# Designing a nanobody against ClgR

The starting design was a 124-residue nanobody (VHH) set against a mostly helical surface of ClgR, a transcriptional regulator from Actinomycetes. All structures and binding effects described here were computed, and none was measured.

Target sequence, possibly a single domain: MTPEPLWRHLLGDQLRSIRHRRGDTLEETARRAGISPQYLSEIERGRKEPSSEMIAAVAGALGLTLAELIRAVAGNLRGPTCRAGYALAA

Starting nanobody: EVQLLESGGGEVQPGGSLRLSCAASGFTFSRYDMSWYRQAPGKQREWVSTIFVGGVTTYAESVKGRFTISRDNAKNTLYLQMSSLRAEDTAVYYCAKEGIYSTEIEEEVNETYWGQGTLVTVKP

Co-folded model of the target and the binder:
């Protein structure tokens, strides 16, 4: 039985996946979001609990509203694939 | 045996429209994020748009407002409706089944798979 993943890990995985698809570097994305590349890296790794304002800023740097990012994270939880890093919450 | 077959490319005048299709097989289509990418001659492949499993759509800034990504899960088909086409949209367009990254277990769980591409040419 796999414990439910923490929000910060789900968020981090989603943000990194989106950034990777876009071909954006940590530096480019962090600059647009107004944070350091190191801090963005820690968010993506699930090592930080960013504020709502920071989450919205990173979403915007990746071309999403906060609402869109949240729906994308929720959609992946409802997906059929149970990856080793994920537990299905729904 | 993932297969992605793009179609609908062709020549079009500036300001024109095209609809690209991608027939998918060899995987459970509805369970994956799907994307369009493009590669202009002499340039790196660039991301165009993604449609997430949950239906959220996102677009590169250069195409926002002109392109619309959609999917038909019953037909295992991804679409890209392109309008207001410009010369800089000339490229080979690729359908992609998106891979997934996990920070806790593995850095990449699945690889992204690509189609062979369909050429879109916007004439001067």
């Amino acid at each position: 039985m796999t414990p439910e993943p923490l929000w910060r890990h789900l968020l981090g995985d989603q943000l990194r996946s989106i950034r990777h698809r876009r071909g954006d570097t940590l530096e480019e994305t962090a600059r647009r979001a107004g944070i350091s590349p190191q801090y963005l890296s820690e968010i993506e790794r699930g090592r930080k609990e960013p504020s709502s304002e920071m989450i919205a800023a990173v979403a915007g740097a990746l071309g999403l509203t906060l609402a869109e990012l949240i729906r994308a994270v929720a959609g992946n939880l409802r997906g059929p694939t149970c990856r080793a890093g994920y537990a299905l919450a729904a | 045996e993932v297969q992605l077959l793009e179609s609908g490319g062709g020549e079009v005048q500036p300001g024109g429209s095209l609809r690209l299709s991608c027939a998918a097989s060899g995987f459970t289509f509805s369970r994956y994020d799907m994307s369009w990418y493009r590669q202009a001659p002499g340039k790196q492949r660039e991301w165009v748009s993604t449609i997430f499993v949950g239906g959220v759509t996102t677009y590169a800034e250069s195409v926002k407002g002109r392109f619309t990504i959609s999917r038909d899960n019953a037909k295992n088909t991804l679409y890209l409706q392109m309008s207001s086409l410009r010369a800089e949209d000339t490229a080979v367009y690729y359908c992609a089944k998106e891979g997934i990254y996990s920070t806790e277990i593995e850095e990449e769980v699945n690889e992204t798979y690509w189609g062979q591409g369909t050429l879109v040419t916007v004439k001067p």

Numbering runs sequentially along each chain and follows no antibody scheme. ClgR residues are marked as the target's, and all others belong to the nanobody.

D33 in CDR1 and E98 in CDR3 both formed salt bridges with target R21, while framework W47 lay against target R21 and R22. In CDR2, F52 met target Q14, I18 and A72, V56 met target E68 and R71, and T58 met target L64. R31 in CDR1 rested on target P80. In CDR3, Y101 contacted target R16, and T103 hydrogen-bonded to target D13 and touched target R45.

## Around target R21 and along CDR3

The first variant, E98W, replaced a glutamate that paired with target R21. It was predicted to weaken binding greatly. No reliable pose emerged, probably because tryptophan removed a complementary charge and added bulk beside the arginine.

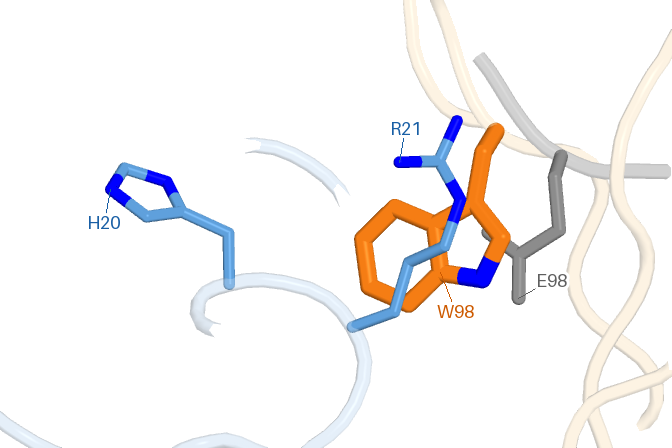
E98W near target H20 and R21, with the old side chain in gray, the new one in orange and target residues in blue. Dashes in these pictures mark polar contacts in a single prediction; some don't hold up in repeat predictions, and the text doesn't count them.

D33N, V53N and I100W came together. D33 had paired with target R21, V53 in CDR2 had grazed target G75 and N76, and I100 in CDR3 had no lasting contact. Predicted binding fell sharply, and the nanobody could not be placed with confidence. Losing the aspartate's charge was a plausible cause, though the other swaps may have contributed.

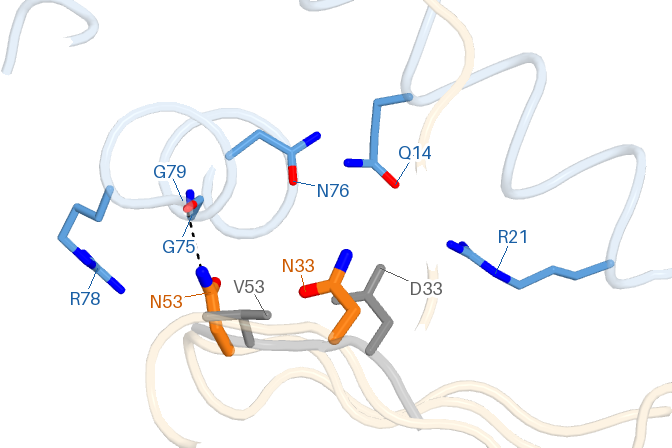
D33N and V53N with target Q14, R21, G75 and N76.

V109E put an acid at a CDR3 position that made no stable contact. Predicted binding was essentially unchanged, and the swap was not kept. The glutamate also stayed out of the interface, which likely explained the indifference.

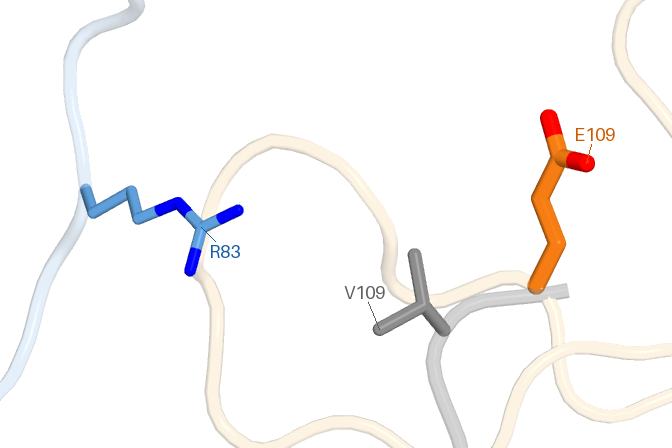
V109E with target R83.

T50A shortened a CDR2 residue that lightly touched target R21. This was predicted to weaken binding. Alanine made no steady contact, so threonine may have helped support the arginine or the nanobody side chains around it.

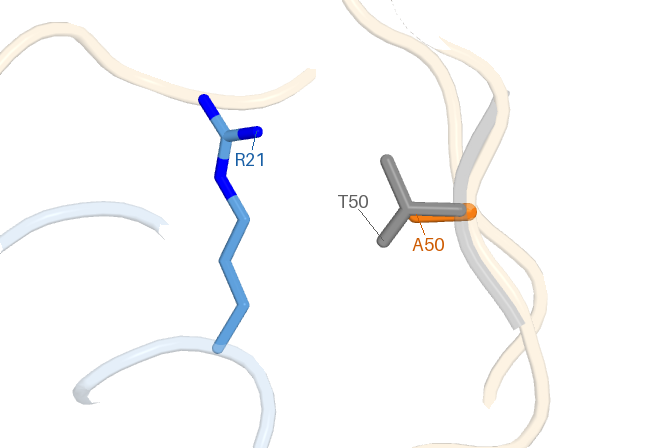
T50A beside target R21.

## The target's R71 to P80 stretch and the flanking contacts

G54L added a side chain in CDR2, where glycine had only brushed target G75. The swap was predicted to strengthen binding, and this variant became the best design so far. Leucine lay against target A74, G75 and R78, and a backbone hydrogen bond formed with target R71. The small residues near the end of that helix probably left room for a nonpolar side chain to cover them.

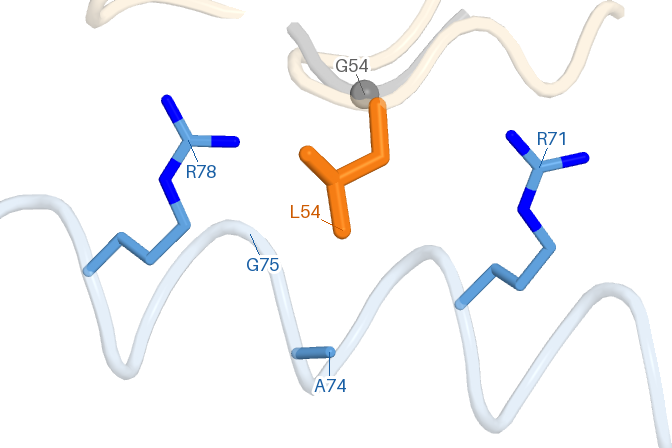
G54L with target R71, A74, G75 and R78.

L54Y exchanged that leucine, with its contacts along the helix, for tyrosine, while G99D replaced a CDR3 glycine that skimmed target R21. Together they were predicted to weaken binding severely, and no dependable pose was found. The ring may have fitted poorly, or another acid beside E98 may have been unfavorable.

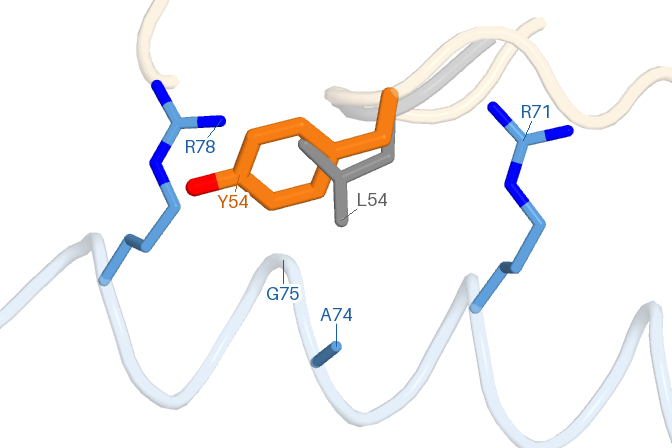
L54Y laid onto the earlier design's pose, with target R71, A74, G75 and R78.

The next variant combined R31T, T50E and T103A. In the best design so far, R31 grazed target R78 and P80, T50 grazed target R21, and T103 hydrogen-bonded to target D13. The prediction was for much weaker binding. T31 brushed target G79 and P80, and A103 rested on target R45 without the old hydrogen bonds. Target R21 gained a salt bridge to E50 and a backbone hydrogen bond to G99, but lost its packing with D33. The added acid may have disturbed an arginine that already had good partners.

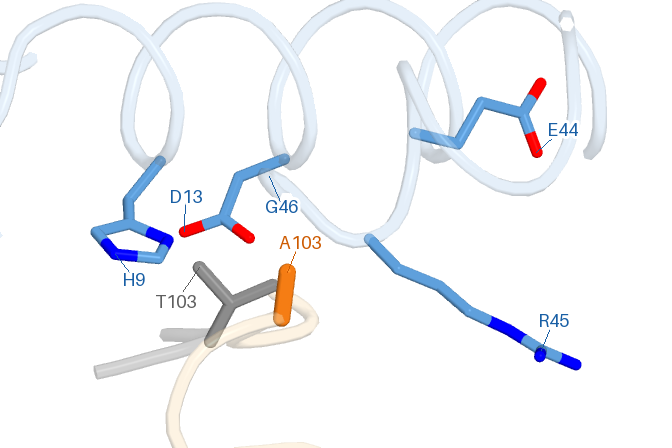
T103A with target H9, D13 and R45.

R31Y alone replaced the arginine that lightly touched target R78 and P80. It left predicted binding about the same and was not carried forward. Tyrosine skimmed target R78, G79, P80 and R83, and Y32 settled on target P80, while T103 lost its hydrogen bonds to target D13. The gains and losses may have cancelled.

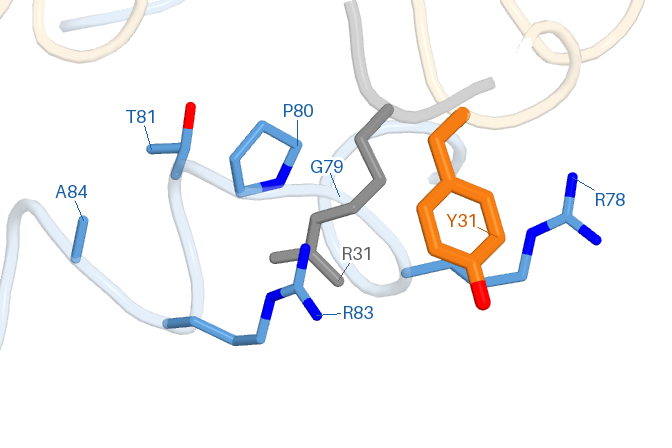
R31Y with target R78, G79, P80 and R83.

T50E was then paired with E106D in CDR3, at positions that had made glancing contact with target R21 and R47, respectively. This pair was predicted to weaken binding greatly. D106 had no steady partner. Once again E50 and the G99 backbone bonded to target R21 while D33 lost its packing there. The repeated pattern pointed to crowding of acids around the arginine, although T50E was never tried alone.

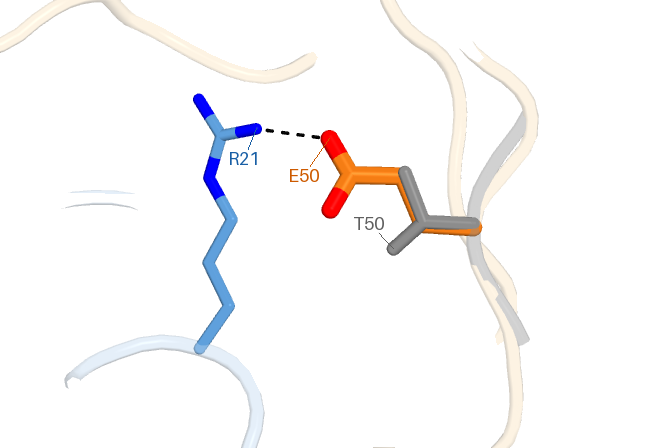
T50E beside target R21.

L54E and G99E placed acids where leucine had covered target A74, G75 and R78 and glycine had brushed target R21. Modelled binding weakened sharply, with no trustworthy pose. Glutamate was probably a poor match for the leucine's largely nonpolar site, and E99 may have repelled the acids already near the arginine.

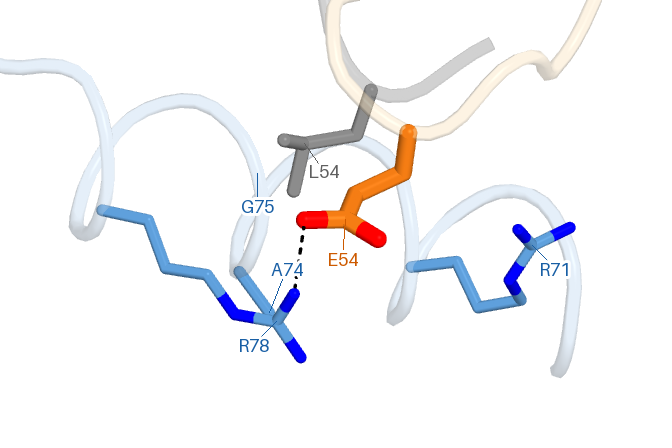
L54E with target R71, A74, G75 and R78.

R31W and V53I changed the arginine that grazed target R78 and P80 and the valine that now rested on target G75. They were predicted to weaken binding. W31 lay against target P80 and R83, Y32 met target P80, and I53 kept the valine's contact. T103 lost its hydrogen bonds to target D13, but R31Y had lost them without a net cost, so the contacts did not fully explain the result.

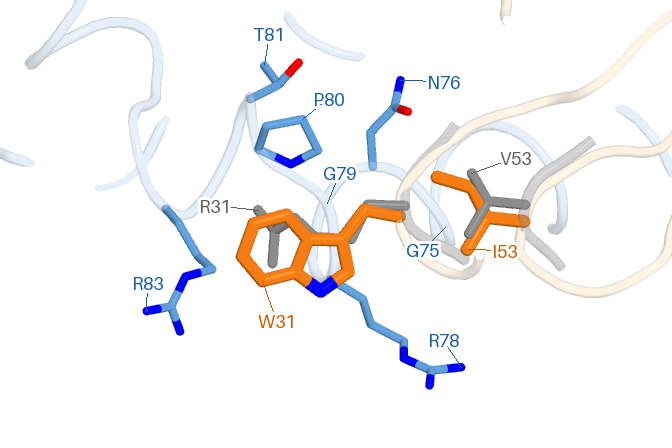
R31W and V53I with target G75, R78, P80 and R83.

## The helix faces around target D13 and E68

Y101P and E104L altered CDR3, where tyrosine had lightly touched target D13 and R16 and glutamate had skimmed target L6 and H9. The pair was predicted to strengthen binding and joined L54 in the best design so far. The pose shifted, and P101 nestled against target D13, Q14, S17 and N76. L104 had no stable contact, and T103 lost a hydrogen bond to target D13. The compact, rigid proline may have let the loop sit closer, though neither swap was tested separately.

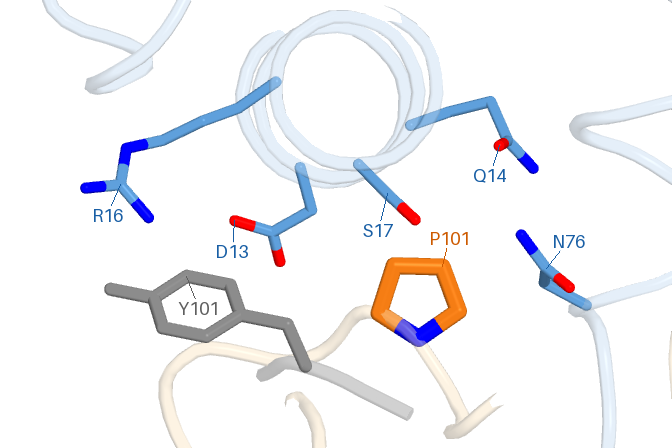
Y101P with target D13, Q14, R16, S17 and N76.

V56F enlarged the CDR2 valine that sat against target E68 and R71. A large loss of binding was predicted. Phenylalanine kept those contacts and reached target A72, but L54 traded its backbone hydrogen bond to target R71 for simple packing. The ring probably wedged the loop out of position, even as it touched more of the target.

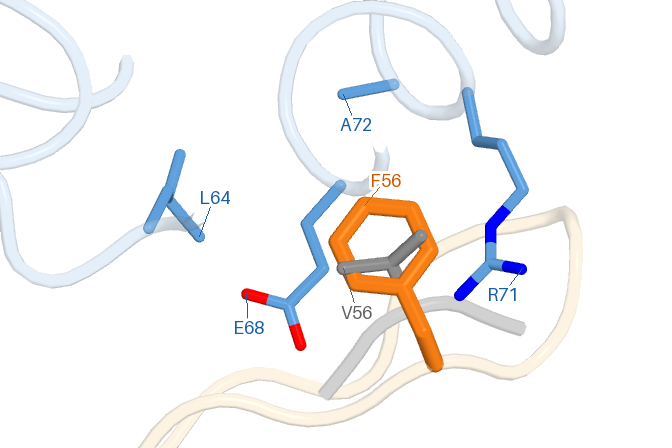
V56F with target L64, E68, R71 and A72.

S35G in CDR1 came with G99S and L104D. Of the old residues, only G99 had even a light contact, with target R21. The variant was predicted to strengthen binding, and all three swaps were carried forward. S99 made a backbone hydrogen bond to target R21, while G35 and D104 had no steady contacts. Serine may have secured the arginine without adding charge, but indirect effects of the other swaps could not be excluded.

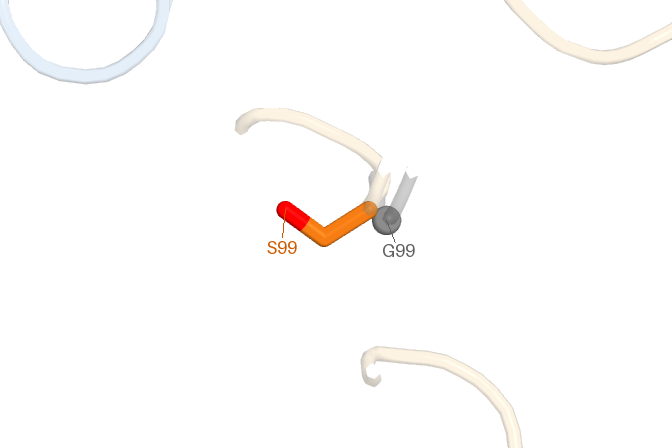
A close-up of G99S.

## Across the three binding loops

R31K and V56Y were tried together. R31 now made a backbone hydrogen bond to target R78, despite their like charges, and V56 still lay against target E68 and R71. Predicted binding dropped steeply, and the pose became uncertain. As with V56F, an aromatic ring at position 56 was a likely obstacle, while the lysine's share was unknown.

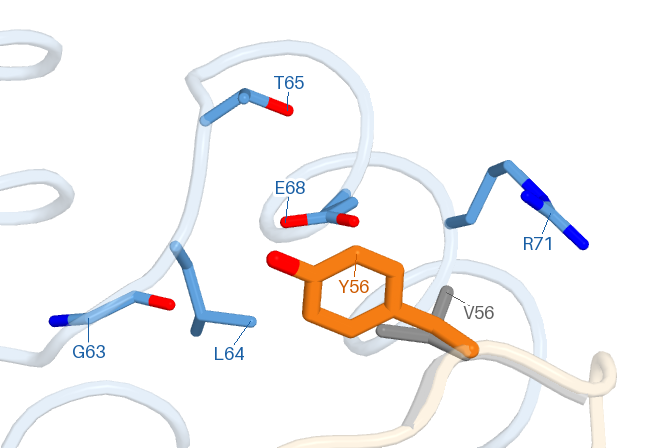
V56Y laid onto the earlier design's pose, with target L64, E68 and R71.

V56K replaced the same valine on target E68 and R71, and T103Y replaced a threonine that by then only grazed target D13 and R16. These swaps were predicted to weaken binding severely and gave no reliable pose. Lysine may have been too long for the valine's site, or repelled by target R71, and the tyrosine may have crowded CDR3.

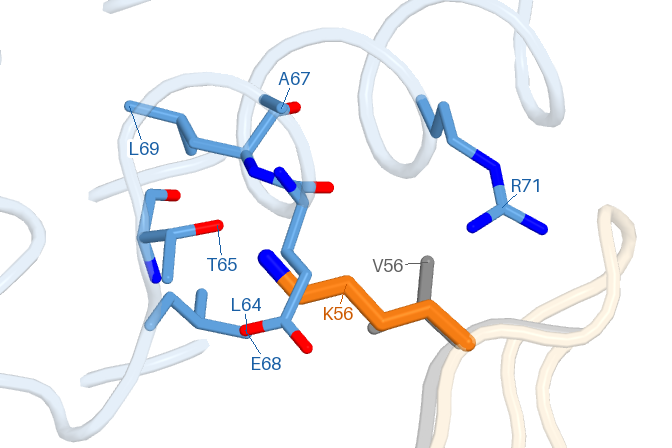
V56K laid onto the earlier design's pose, with target L64, E68 and R71.

V53A, E98D and I100M changed, respectively, the packing on target G75, a salt-bridge partner of target R21 and a faint contact with target R78. Binding was predicted to be much weaker, and no convincing complex emerged. Aspartate kept the charge but may have been too short to reach the arginine, although the other swaps left the cause open.

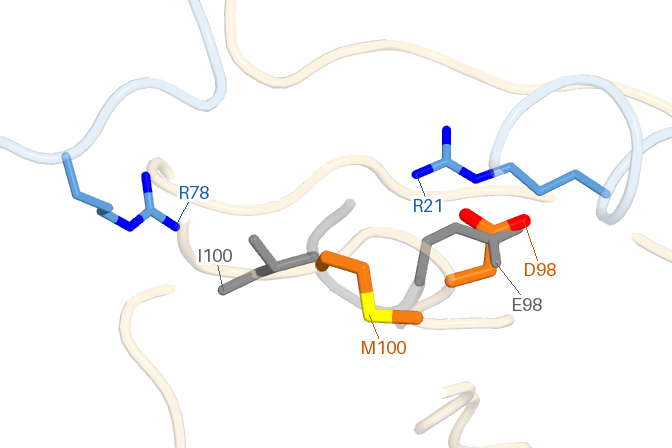
E98D and I100M laid onto the earlier design's pose, with target R21 and R78.

R31K, V53L and E98L replaced residues that had engaged target R78, G75 and R21, respectively. The combination was predicted to weaken binding greatly and left the pose unresolved. Leucine could not form the glutamate's salt bridge, a likely cause that agreed with the other swaps at position 98.

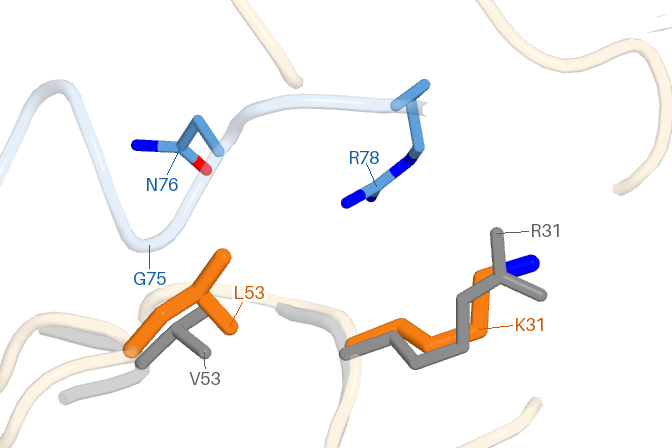
R31K and V53L laid onto the earlier design's pose, with target G75, N76 and R78.

L54G and S99G restored two starting glycines. L54 had covered target A74 and G75 and hydrogen-bonded to target R71, while S99 had hydrogen-bonded to target R21. The reversal was predicted to weaken binding. Both glycines made only glancing contacts, and T103 regained packing and a backbone hydrogen bond with target D13. The result fitted the earlier predicted gain from leucine but did not establish the serine's own contribution.

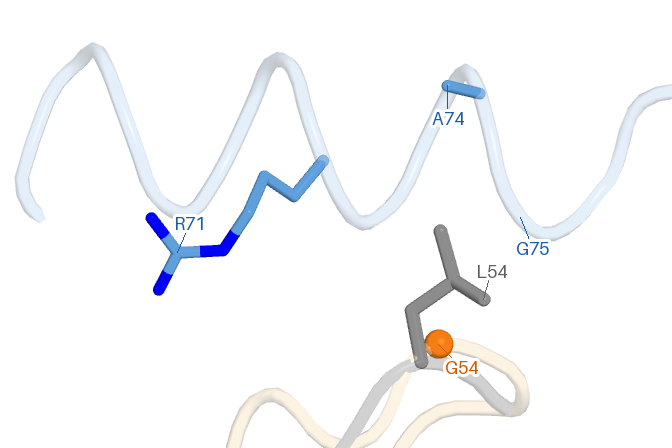
L54G with target R71, A74 and G75.

## The whole interface

The best design overall carried S35G, G54L, G99S, Y101P and E104D. It was predicted to bind far more strongly than the starting nanobody, and its interface was modelled with confidence.

Final nanobody: EVQLLESGGGEVQPGGSLRLSCAASGFTFSRYDMGWYRQAPGKQREWVSTIFVLGVTTYAESVKGRFTISRDNAKNTLYLQMSSLRAEDTAVYYCAKESIPSTDIEEEVNETYWGQGTLVTVKP

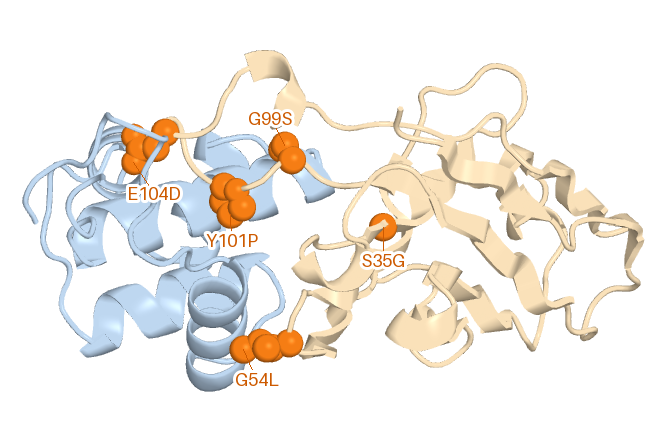
The final complex, with the target in pale blue, the nanobody in pale orange and side chains that differ from the start as orange spheres.

The predictions favored a binder that surrounded target R21 with two acids, D33 and E98, along with the W47 ring and a backbone hydrogen bond from S99. Along the target's helices, they favored close packing by CDR2: aromatic F52 on target I18 and A72, compact V53, V56 and T58, and an aliphatic L54 over target A74 and G75. That leucine was the only gain traced to a single swap. In CDR3, the favored designs had a compact proline at position 101 against target D13, Q14, S17 and N76.

Positions 31 and 109 tolerated tyrosine and glutamate, respectively. The predictions argued against replacing E98, trimming T50 to alanine or enlarging V56. On the less direct evidence of combined swaps, they also disfavored neutralizing D33, adding acids at positions 50 or 99, and putting tyrosine or glutamate at position 54.